Target, a Clan AA aspartic protease from Planctomycetota: MTGSSGMIEGRIDNNVEAFVDLEIQLDDTTHTIAFLVDTGFNGFLSIPFRLVHQLGLPLSDVQQGVTADGRSSFFDTVELTVIWHGNPLTVQAQVLDEPLLGTRLLRGSKIEAAWIQGGMFQIELILDG

Starting antibody Fv, VH and VL: VH: EVQLVESGGGVVQPGRSLRLSCAASGFTFSGYVMHWVRQAPGKGPEWVAVINGRINKKHSADSVKGRFTISRDNSFNTLYLQMNSLGPEDTAVYYCARELPYPLTRSEPPNEAFWGQGTLVTVSS VL: QSVLTQPPSVSGAPGQRVTISCTGSSSNIGDDDYIHWYQQLPGRAPKLLIFDNNKRPSGVPDRFSGSKSGTSASLAITGLQTEDEAYYYCQSSNYKYFRGVFGGGTKVTVL

Predicted complex (target, then binder):
Amino acid sequence: MTGSSGMIEGRIDNNVEAFVDLEIQLDDTTHTIAFLVDTGFNGFLSIPFRLVHQLGLPLSDVQQGVTADGRSSFFDTVELTVIWHGNPLTVQAQVLDEPLLGTRLLRGSKIEAAWIQGGMFQIELILDG
Amino acid sequence: EVQLVESGGGVVQPGRSLRLSCAASGFTFSGYVMHWVRQAPGKGPEWVAVINGRINKKHSADSVKGRFTISRDNSFNTLYLQMNSLGPEDTAVYYCARELPYPLTRSEPPNEAFWGQGTLVTVSS
Amino acid sequence: QSVLTQPPSVSGAPGQRVTISCTGSSSNIGDDDYIHWYQQLPGRAPKLLIFDNNKRPSGVPDRFSGSKSGTSASLAITGLQTEDEAYYYCQSSNYKYFRGVFGGGTKVTVL
Repeated sequence: MTGSSGMIEGRIDNNVEAFVDLEIQLDDTTHTIAFLVDTGFNGFLSIPFRLVHQLGLPLSDVQQGVTADGRSSFFDTVELTVIWHGNPLTVQAQVLDEPLLGTRLLRGSKIEAAWIQGGMFQIELILDG
Repeated sequence: EVQLVESGGGVVQPGRSLRLSCAASGFTFSGYVMHWVRQAPGKGPEWVAVINGRINKKHSADSVKGRFTISRDNSFNTLYLQMNSLGPEDTAVYYCARELPYPLTRSEPPNEAFWGQGTLVTVSS
Repeated sequence: QSVLTQPPSVSGAPGQRVTISCTGSSSNIGDDDYIHWYQQLPGRAPKLLIFDNNKRPSGVPDRFSGSKSGTSASLAITGLQTEDEAYYYCQSSNYKYFRGVFGGGTKVTVL
């Protein structure tokens, strides 16, 4: 069992969308951010530029490296340290219009959800698939 | 309840310096990105400078770069604009503005962007 | 010397729809730039109407809407009312470079 409980609890909101509050560690502060669980997003996490600006998060140099590559690696990223099942995990988050939680972070997880307003939502680690 | 009160404006001669202050109240000042925006008589607004709340990362418009410096003191809820080498083109009402925040949680109500009432700077030759 | 171009004026009768364009270069309205719209009544500071291209702050009626396409943006006011007579400014912000530029403004006249 990894993490504090082996289970992360979220909620289903009034629009029947699943949200999970994750703690983001910064050097001298911590912040809890609500992430929309989006199984169509293939990254770890995303965060909008306005939050990057507001929180003063360090931007990656990835947009500068995309010119050397010449591919659609024209994405902006930010390094985030999130508490995932009680343990700090550092990921490269994409800069998109909303805070999203994607399948790369969900890898190895079981999701249980009641898809109704105010329904339960849980993410449980699968230790040996 | 949110208030932004600018001060420090006045009439100054070209080449002189002036420091503007903006007193903030009614919100957690350190959590907000803050701006200075100016508006010359009969013209539209012109963005001047921006400063982040957490790490004080800042930027200024090219028209004032090297002459104007934005700063903040989060312990005194105050935003500053140091204006050096003032010229007639700097004559304007200077507004302190709070950027609309992105909510961290779904329980936070939407906040409003706020502008103060401004302070007039006149650079007379 | 506005960086963003807006028509100097538009007019409409009560109940009609008016639109205000905002155009710039790709360096001023690019893919990573966000458009905001402000209303300024005489003697008042500007008030935010639309942020991040098409979003409305709490308390702004849904008859105000915004859009962005390419290097252009548009504010639409439907159901025009006499209190909508004001100056309207677009702003293009880049949160990555912390840059914001404004248009020269559009006077909306209600006939």

All structures and binding effects described here are computed, and none has been measured. Numbering is sequential along each chain. Binder residues are marked VH or VL, and unmarked residues belong to the target.

The site centers on a target helix spanning Phe49 to Leu55. In the starting design, VH CDR3 and the VL loops surround Arg50, while VH Val33, VL Tyr95 and VL Phe98 lie against His53. VH CDR2 hydrogen-bonds to the backbone at the end of the helix, and VH CDR3 also reaches strand residues Asp13, Phe19 and Ala34.

The first variant changes VH Tyr102 to Phe and VL Phe98 to Ile, and it ranks about level with the start. Without the hydroxyl, VH residue 102 still touches Pro48, Arg50, Leu51 and Pro99, and its backbone still hydrogen-bonds to Gln54. VL Ile98 takes over the contact with His53. Neither the hydroxyl nor the VL ring appears essential. The starting design remains the current lead.

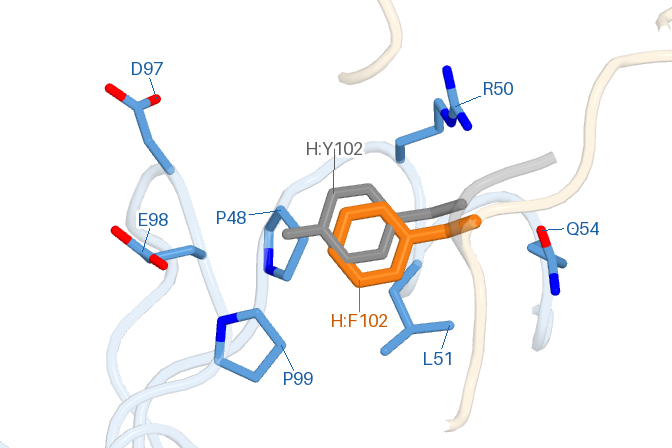
VH Tyr102 to Phe near Pro48, Arg50, Leu51 and Pro99, with the old side chain gray, the new one orange and target residues blue. Dashes in these pictures mark polar contacts in a single prediction; only those that persist from model to model count as bonds in the text.

With VL Phe51 to Tyr and VL Asp52 to Asn, predicted binding is much weaker. In the current lead, framework residue VL Phe51 rests against Arg50, and VL Asp52 in CDR2 forms a salt bridge with it. The variant cannot be placed reliably, so its contacts are unknown. Asn resembles Asp in shape but has no charge, making the lost ion pair a plausible cause.

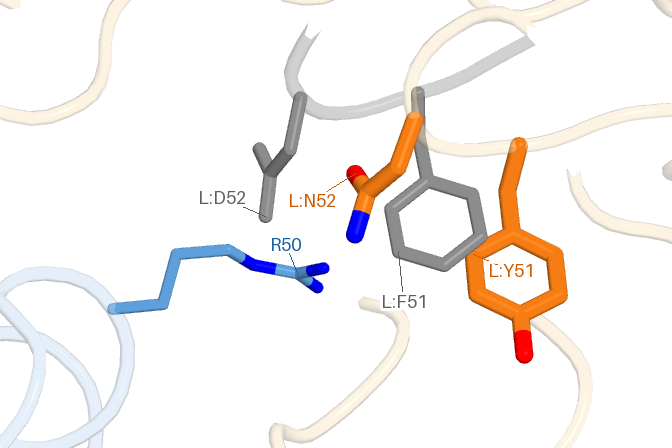
VL Phe51 to Tyr and VL Asp52 to Asn beside Arg50.

Pairing VL Phe51 to Thr with VL Asp52 to Asn also ranks far worse. This removes both the ring and the negative charge beside Arg50, and no dependable binding mode emerges. Similar results with very different side chains at VL position 51 cast suspicion on the shared Asn.

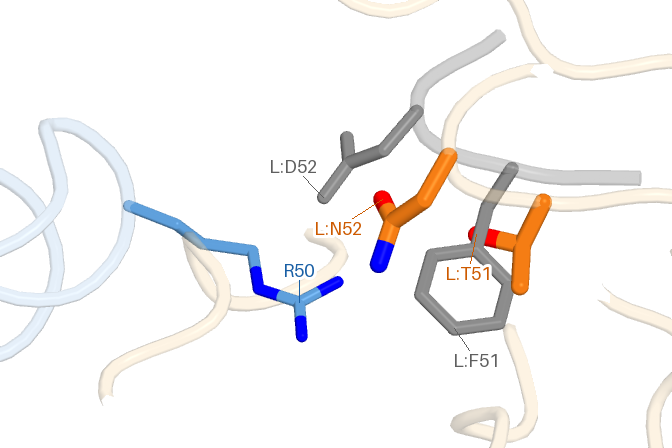
VL Phe51 to Thr and VL Asp52 to Asn beside Arg50, overlaid on the current lead's pose.

VH Leu104 to Ala with VL Phe51 to Trp is disfavored by the calculation. VH Leu104, in CDR3, leans on Leu51 and makes a backbone-to-backbone hydrogen bond with Ala34. Ala could keep that bond but offers less hydrophobic surface, while Trp might crowd Arg50. The variant's placement is uncertain, and either mutation could be responsible.

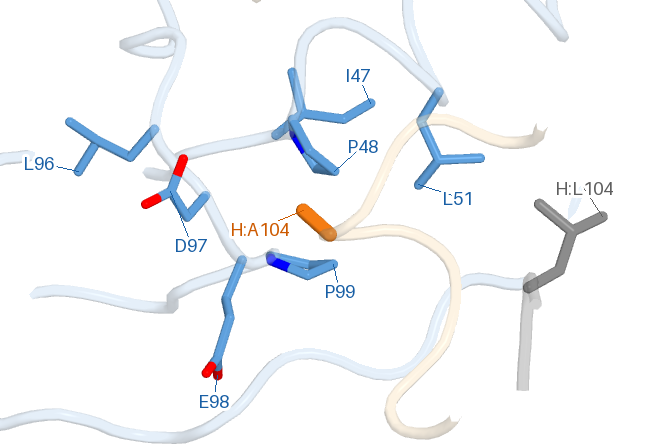
VH Leu104 to Ala, overlaid on the current lead's pose, with Ile47, Pro48, Leu51 and Leu96 to Pro99.

Changing VH Tyr102 to Met and VL Tyr95 to Arg makes predicted binding far weaker. VL Tyr95, in CDR3, lies across Phe49, Arg50 and His53 in the current lead. Arg would replace that broad ring with a positive charge close to Arg50. Repulsion is a reasonable inference, though there is no trustworthy model of this complex and the Met may contribute.

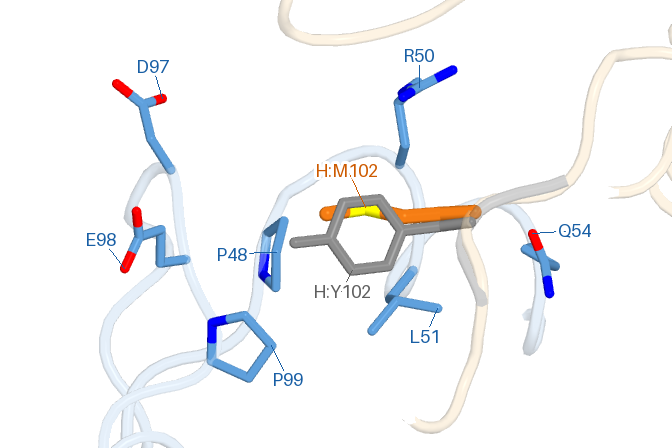
VH Tyr102 to Met near Pro48, Arg50, Leu51 and Pro99.

The variant with VH Tyr102 to Gly and VL Tyr95 to Trp ranks far worse than the current lead. Gly gives up the side chain that covers Arg50 and Leu51 and may loosen the loop. Trp stays aromatic but may be too bulky for the Tyr site along the helix. The calculation settles on no clear arrangement, and the effects cannot be separated.

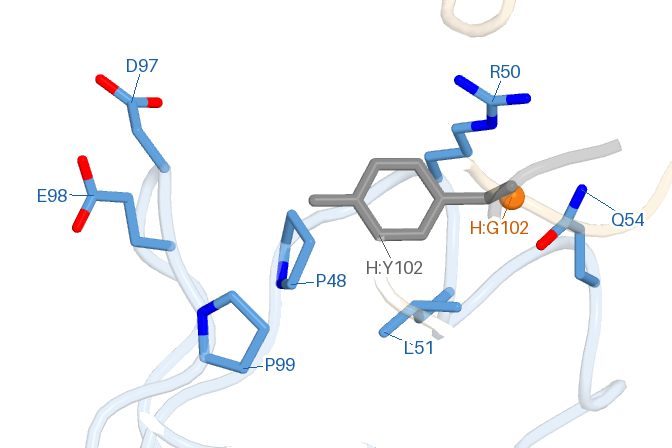
VH Tyr102 to Gly near Pro48, Arg50, Leu51 and Gln54.

For VH Tyr102 to Glu with VL Lys96 to Arg, predicted binding is weaker. VL Lys96, in CDR3, touches Phe49 and forms a salt bridge with Asp76, both of which Arg could in principle preserve. Glu is the more drastic change, putting a charge where Tyr meets nonpolar Pro48, Leu51 and Pro99. That makes it the likelier cause, although the new contacts are unresolved.

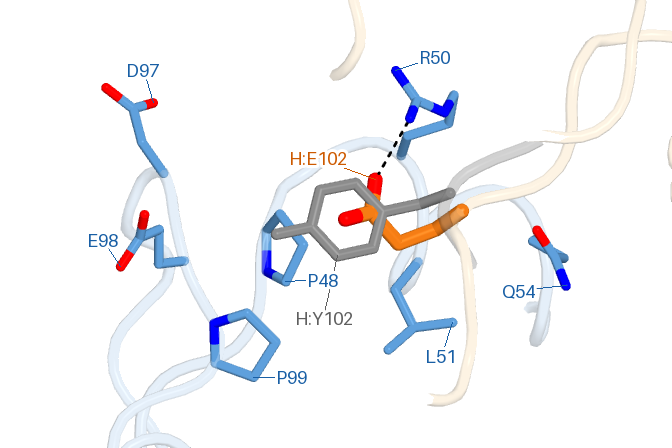
VH Tyr102 to Glu with Arg50, Leu51, Asp97, Glu98 and Pro99.

VH Tyr102 to Phe combined with VL Asp52 to Gln is strongly disfavored by the calculation. No reliable pose results, but the same Phe keeps its contacts in the first variant. Suspicion therefore falls on Gln, another neutral amide that cannot supply the salt bridge to Arg50.

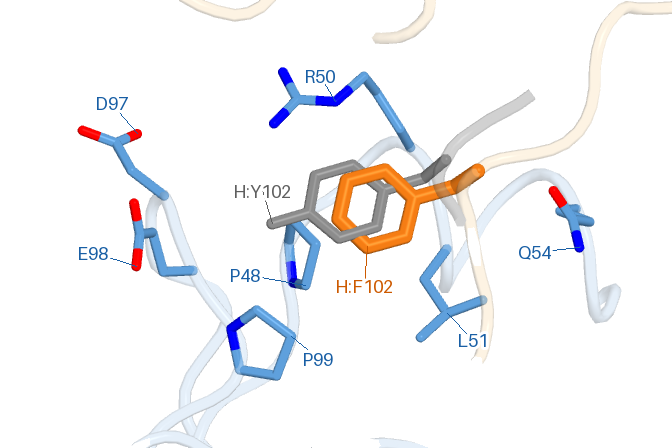
VH Tyr102 to Phe with Pro48, Arg50, Leu51 and Gln54.

Mutating VH Ile55 to Thr and VH Asn111 to Glu gives a variant that ranks better. In CDR2, VH Thr55 sits against Gly56 as Ile did, with a smaller, more polar side chain. VH residue 111, in CDR3, has no persistent target contact before or after. The contacts do not explain the gain. Both mutations enter the current lead.

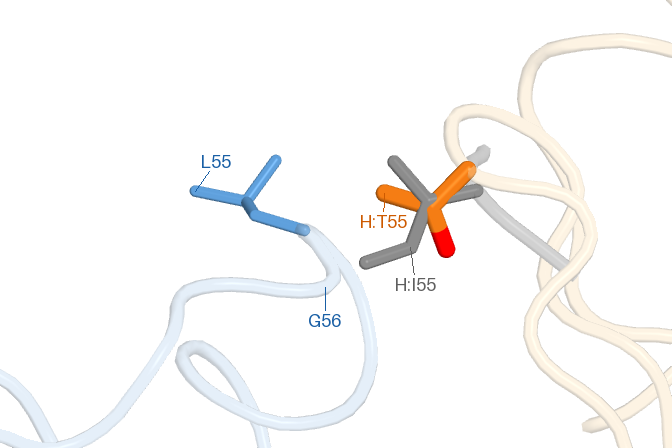
VH Ile55 to Thr beside Leu55 and Gly56.

VH Tyr102 to Leu with VL Phe51 to Tyr leaves predicted binding essentially unchanged. Leu keeps the contacts with Arg50 and Leu51 and the backbone bond to Gln54, but no longer reaches Pro48 or Pro99. VL Tyr51 only grazes Arg50, and VH Leu104 gains contact with Ile33. Tolerance of VL Tyr51 here further implicates VL Asn52 in their earlier pairing. Neither mutation is kept.

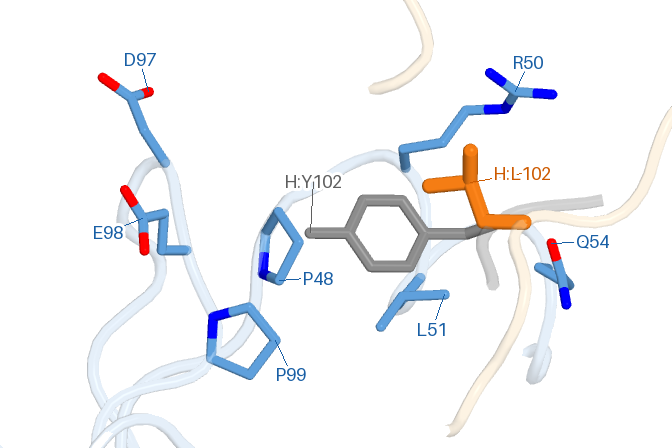
VH Tyr102 to Leu near Pro48, Arg50, Leu51 and Pro99.

VH Leu100 to Thr together with VL Phe98 to Trp is favored by the calculation, and this variant becomes the current lead. VH Thr100, in CDR3, retains the backbone hydrogen bond to Arg50 but gives up Leu's packing against it. VL Trp98 presents a larger ring to His53. Nearby, VH Glu99 gains a salt bridge with Arg50, VL Tyr34 settles against that arginine, and VH Leu104 meets Ile33. VH Tyr102 loses Pro48 and Pro99, and VL Phe51 loses Arg50. The smaller Thr may make room for the new ion pair, but neither mutation can be credited alone.

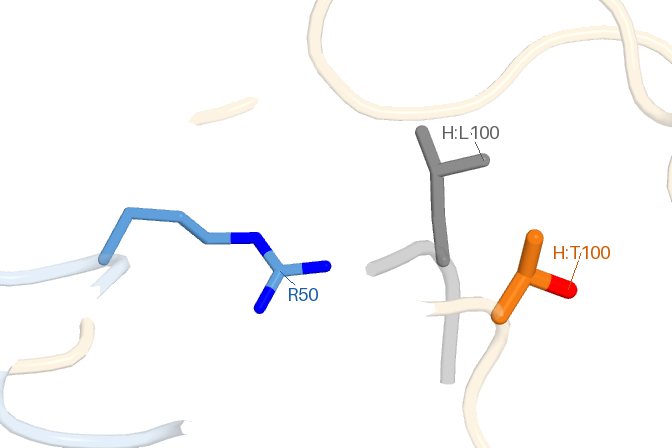
VH Leu100 to Thr beside Arg50.

With VH Tyr102 to Gln and VL Lys96 to Arg, predicted binding is stronger, and both mutations join the current lead. Gln loses Leu51 but keeps the Arg50 contact and the backbone bond to Gln54. VL Arg96 preserves the Phe49 contact and the Asp76 salt bridge. VL Tyr95 gains a hydrogen bond to Arg50 and VH Pro101 now rests on Gln54, while VH Asn52 and VH Arg54 lose hydrogen bonds to the backbone of Gln54 and Leu55, respectively. The earlier pairing of VL Arg96 with VH Glu102 ranks worse, which suggests that a neutral amide suits VH position 102 better than an acid, although the backgrounds differ.

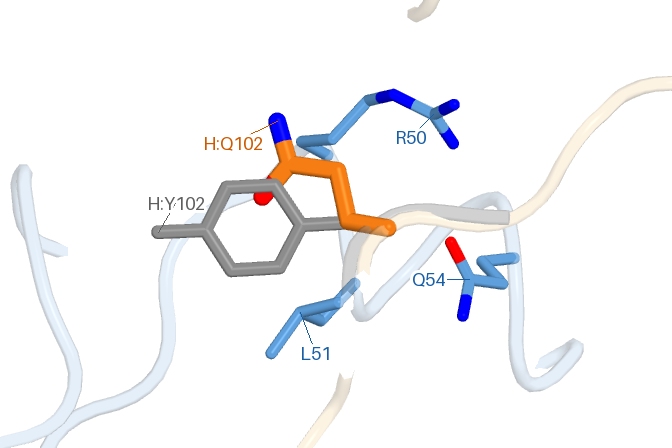
VH Tyr102 to Gln with Arg50, Leu51 and Gln54.

A variant carrying VH Pro101 to Val and VL Tyr34 to Asn ranks far worse. In the current lead, the proline lies against Gln54 and the CDR1 tyrosine against Arg50. Val may relax a loop shape that Pro holds in place, and Asn offers the arginine much less surface. With no credible pose for the variant, both explanations remain open.

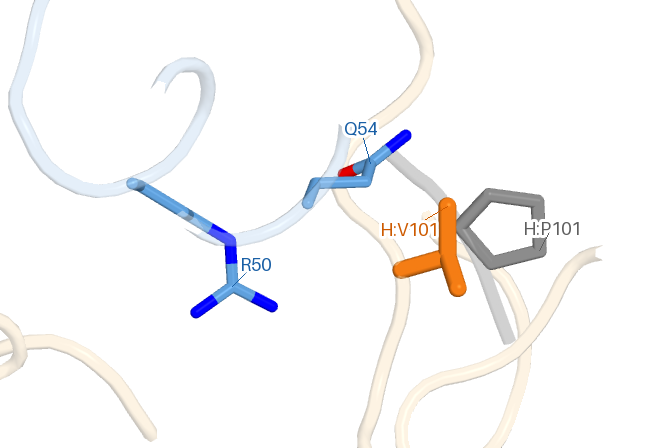
VH Pro101 to Val near Arg50 and Gln54.

VL Asp52 to Asn with VL Arg96 to Trp gives much weaker predicted binding. These mutations remove the charges that pair with Arg50 and Asp76, and the complex is no longer modelled with confidence. The result matches the other replacements of VL Asp52, so the separate cost of Trp is unknown.

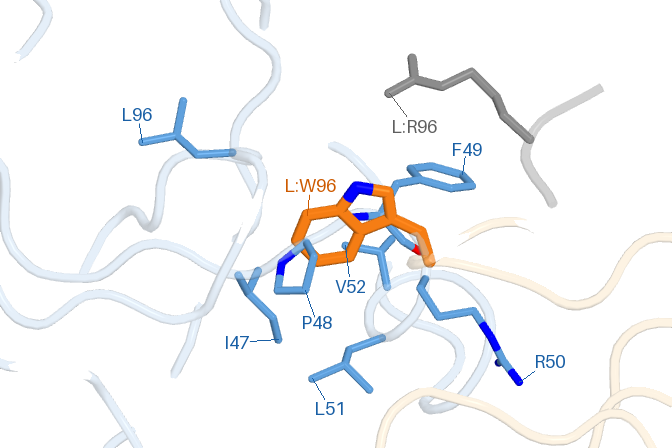
VL Arg96 to Trp, overlaid on the current lead's pose, with Ile47 to Val52 and Leu96.

The best design overall carries VH Ile55 to Thr, VH Leu100 to Thr, VH Tyr102 to Gln, VH Asn111 to Glu, VL Lys96 to Arg and VL Phe98 to Trp. It ranks far better than the start, and its interface is predicted with confidence.

Final sequence: VH: EVQLVESGGGVVQPGRSLRLSCAASGFTFSGYVMHWVRQAPGKGPEWVAVINGRTNKKHSADSVKGRFTISRDNSFNTLYLQMNSLGPEDTAVYYCARETPQPLTRSEPPEEAFWGQGTLVTVSS VL: QSVLTQPPSVSGAPGQRVTISCTGSSSNIGDDDYIHWYQQLPGRAPKLLIFDNNKRPSGVPDRFSGSKSGTSASLAITGLQTEDEAYYYCQSSNYRYWRGVFGGGTKVTVL

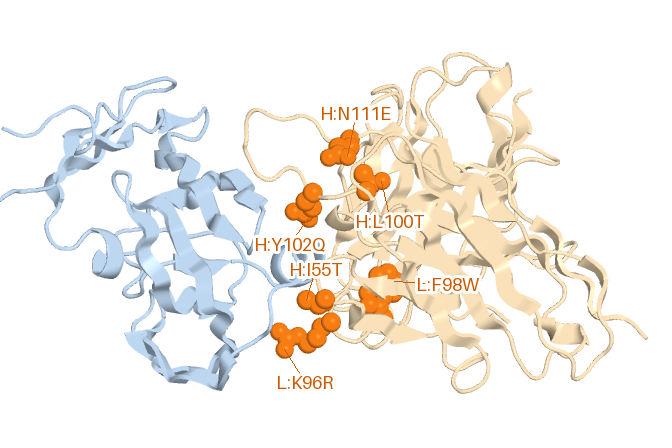
The final complex, with the target pale blue, the binder pale orange and side chains that differ from the start as orange spheres.

The predictions favor a binder that surrounds Arg50 with acids and aromatic rings: VL Asp52 and VH Glu99 for salt bridges, and VL Tyr34 and VL Tyr95 for packing. The favored design also covers His53 with VL Trp98 and VH Val33, and places a long, positive side chain at VL position 96 against Phe49 and Asp76. On the strands, hydrophobic VH Leu104 contacts His31 and Ile33 and bonds to the Ala34 backbone. VH Arg106 and VH Arg54 pair with Asp13 and Asp27, though neither arginine is tested by mutation.

VH position 102 is more permissive, accepting Phe, Leu or Gln while keeping its Arg50 contact and backbone bond to Gln54. Met, Gly and Glu there appear only in disfavored pairs. The clearest thing to avoid is neutralizing VL Asp52, since every variant that does so ranks far worse. Replacing VL Tyr95, VL Tyr34, VH Pro101 or VH Leu104 also looks risky, with the caution that each is changed only alongside another mutation.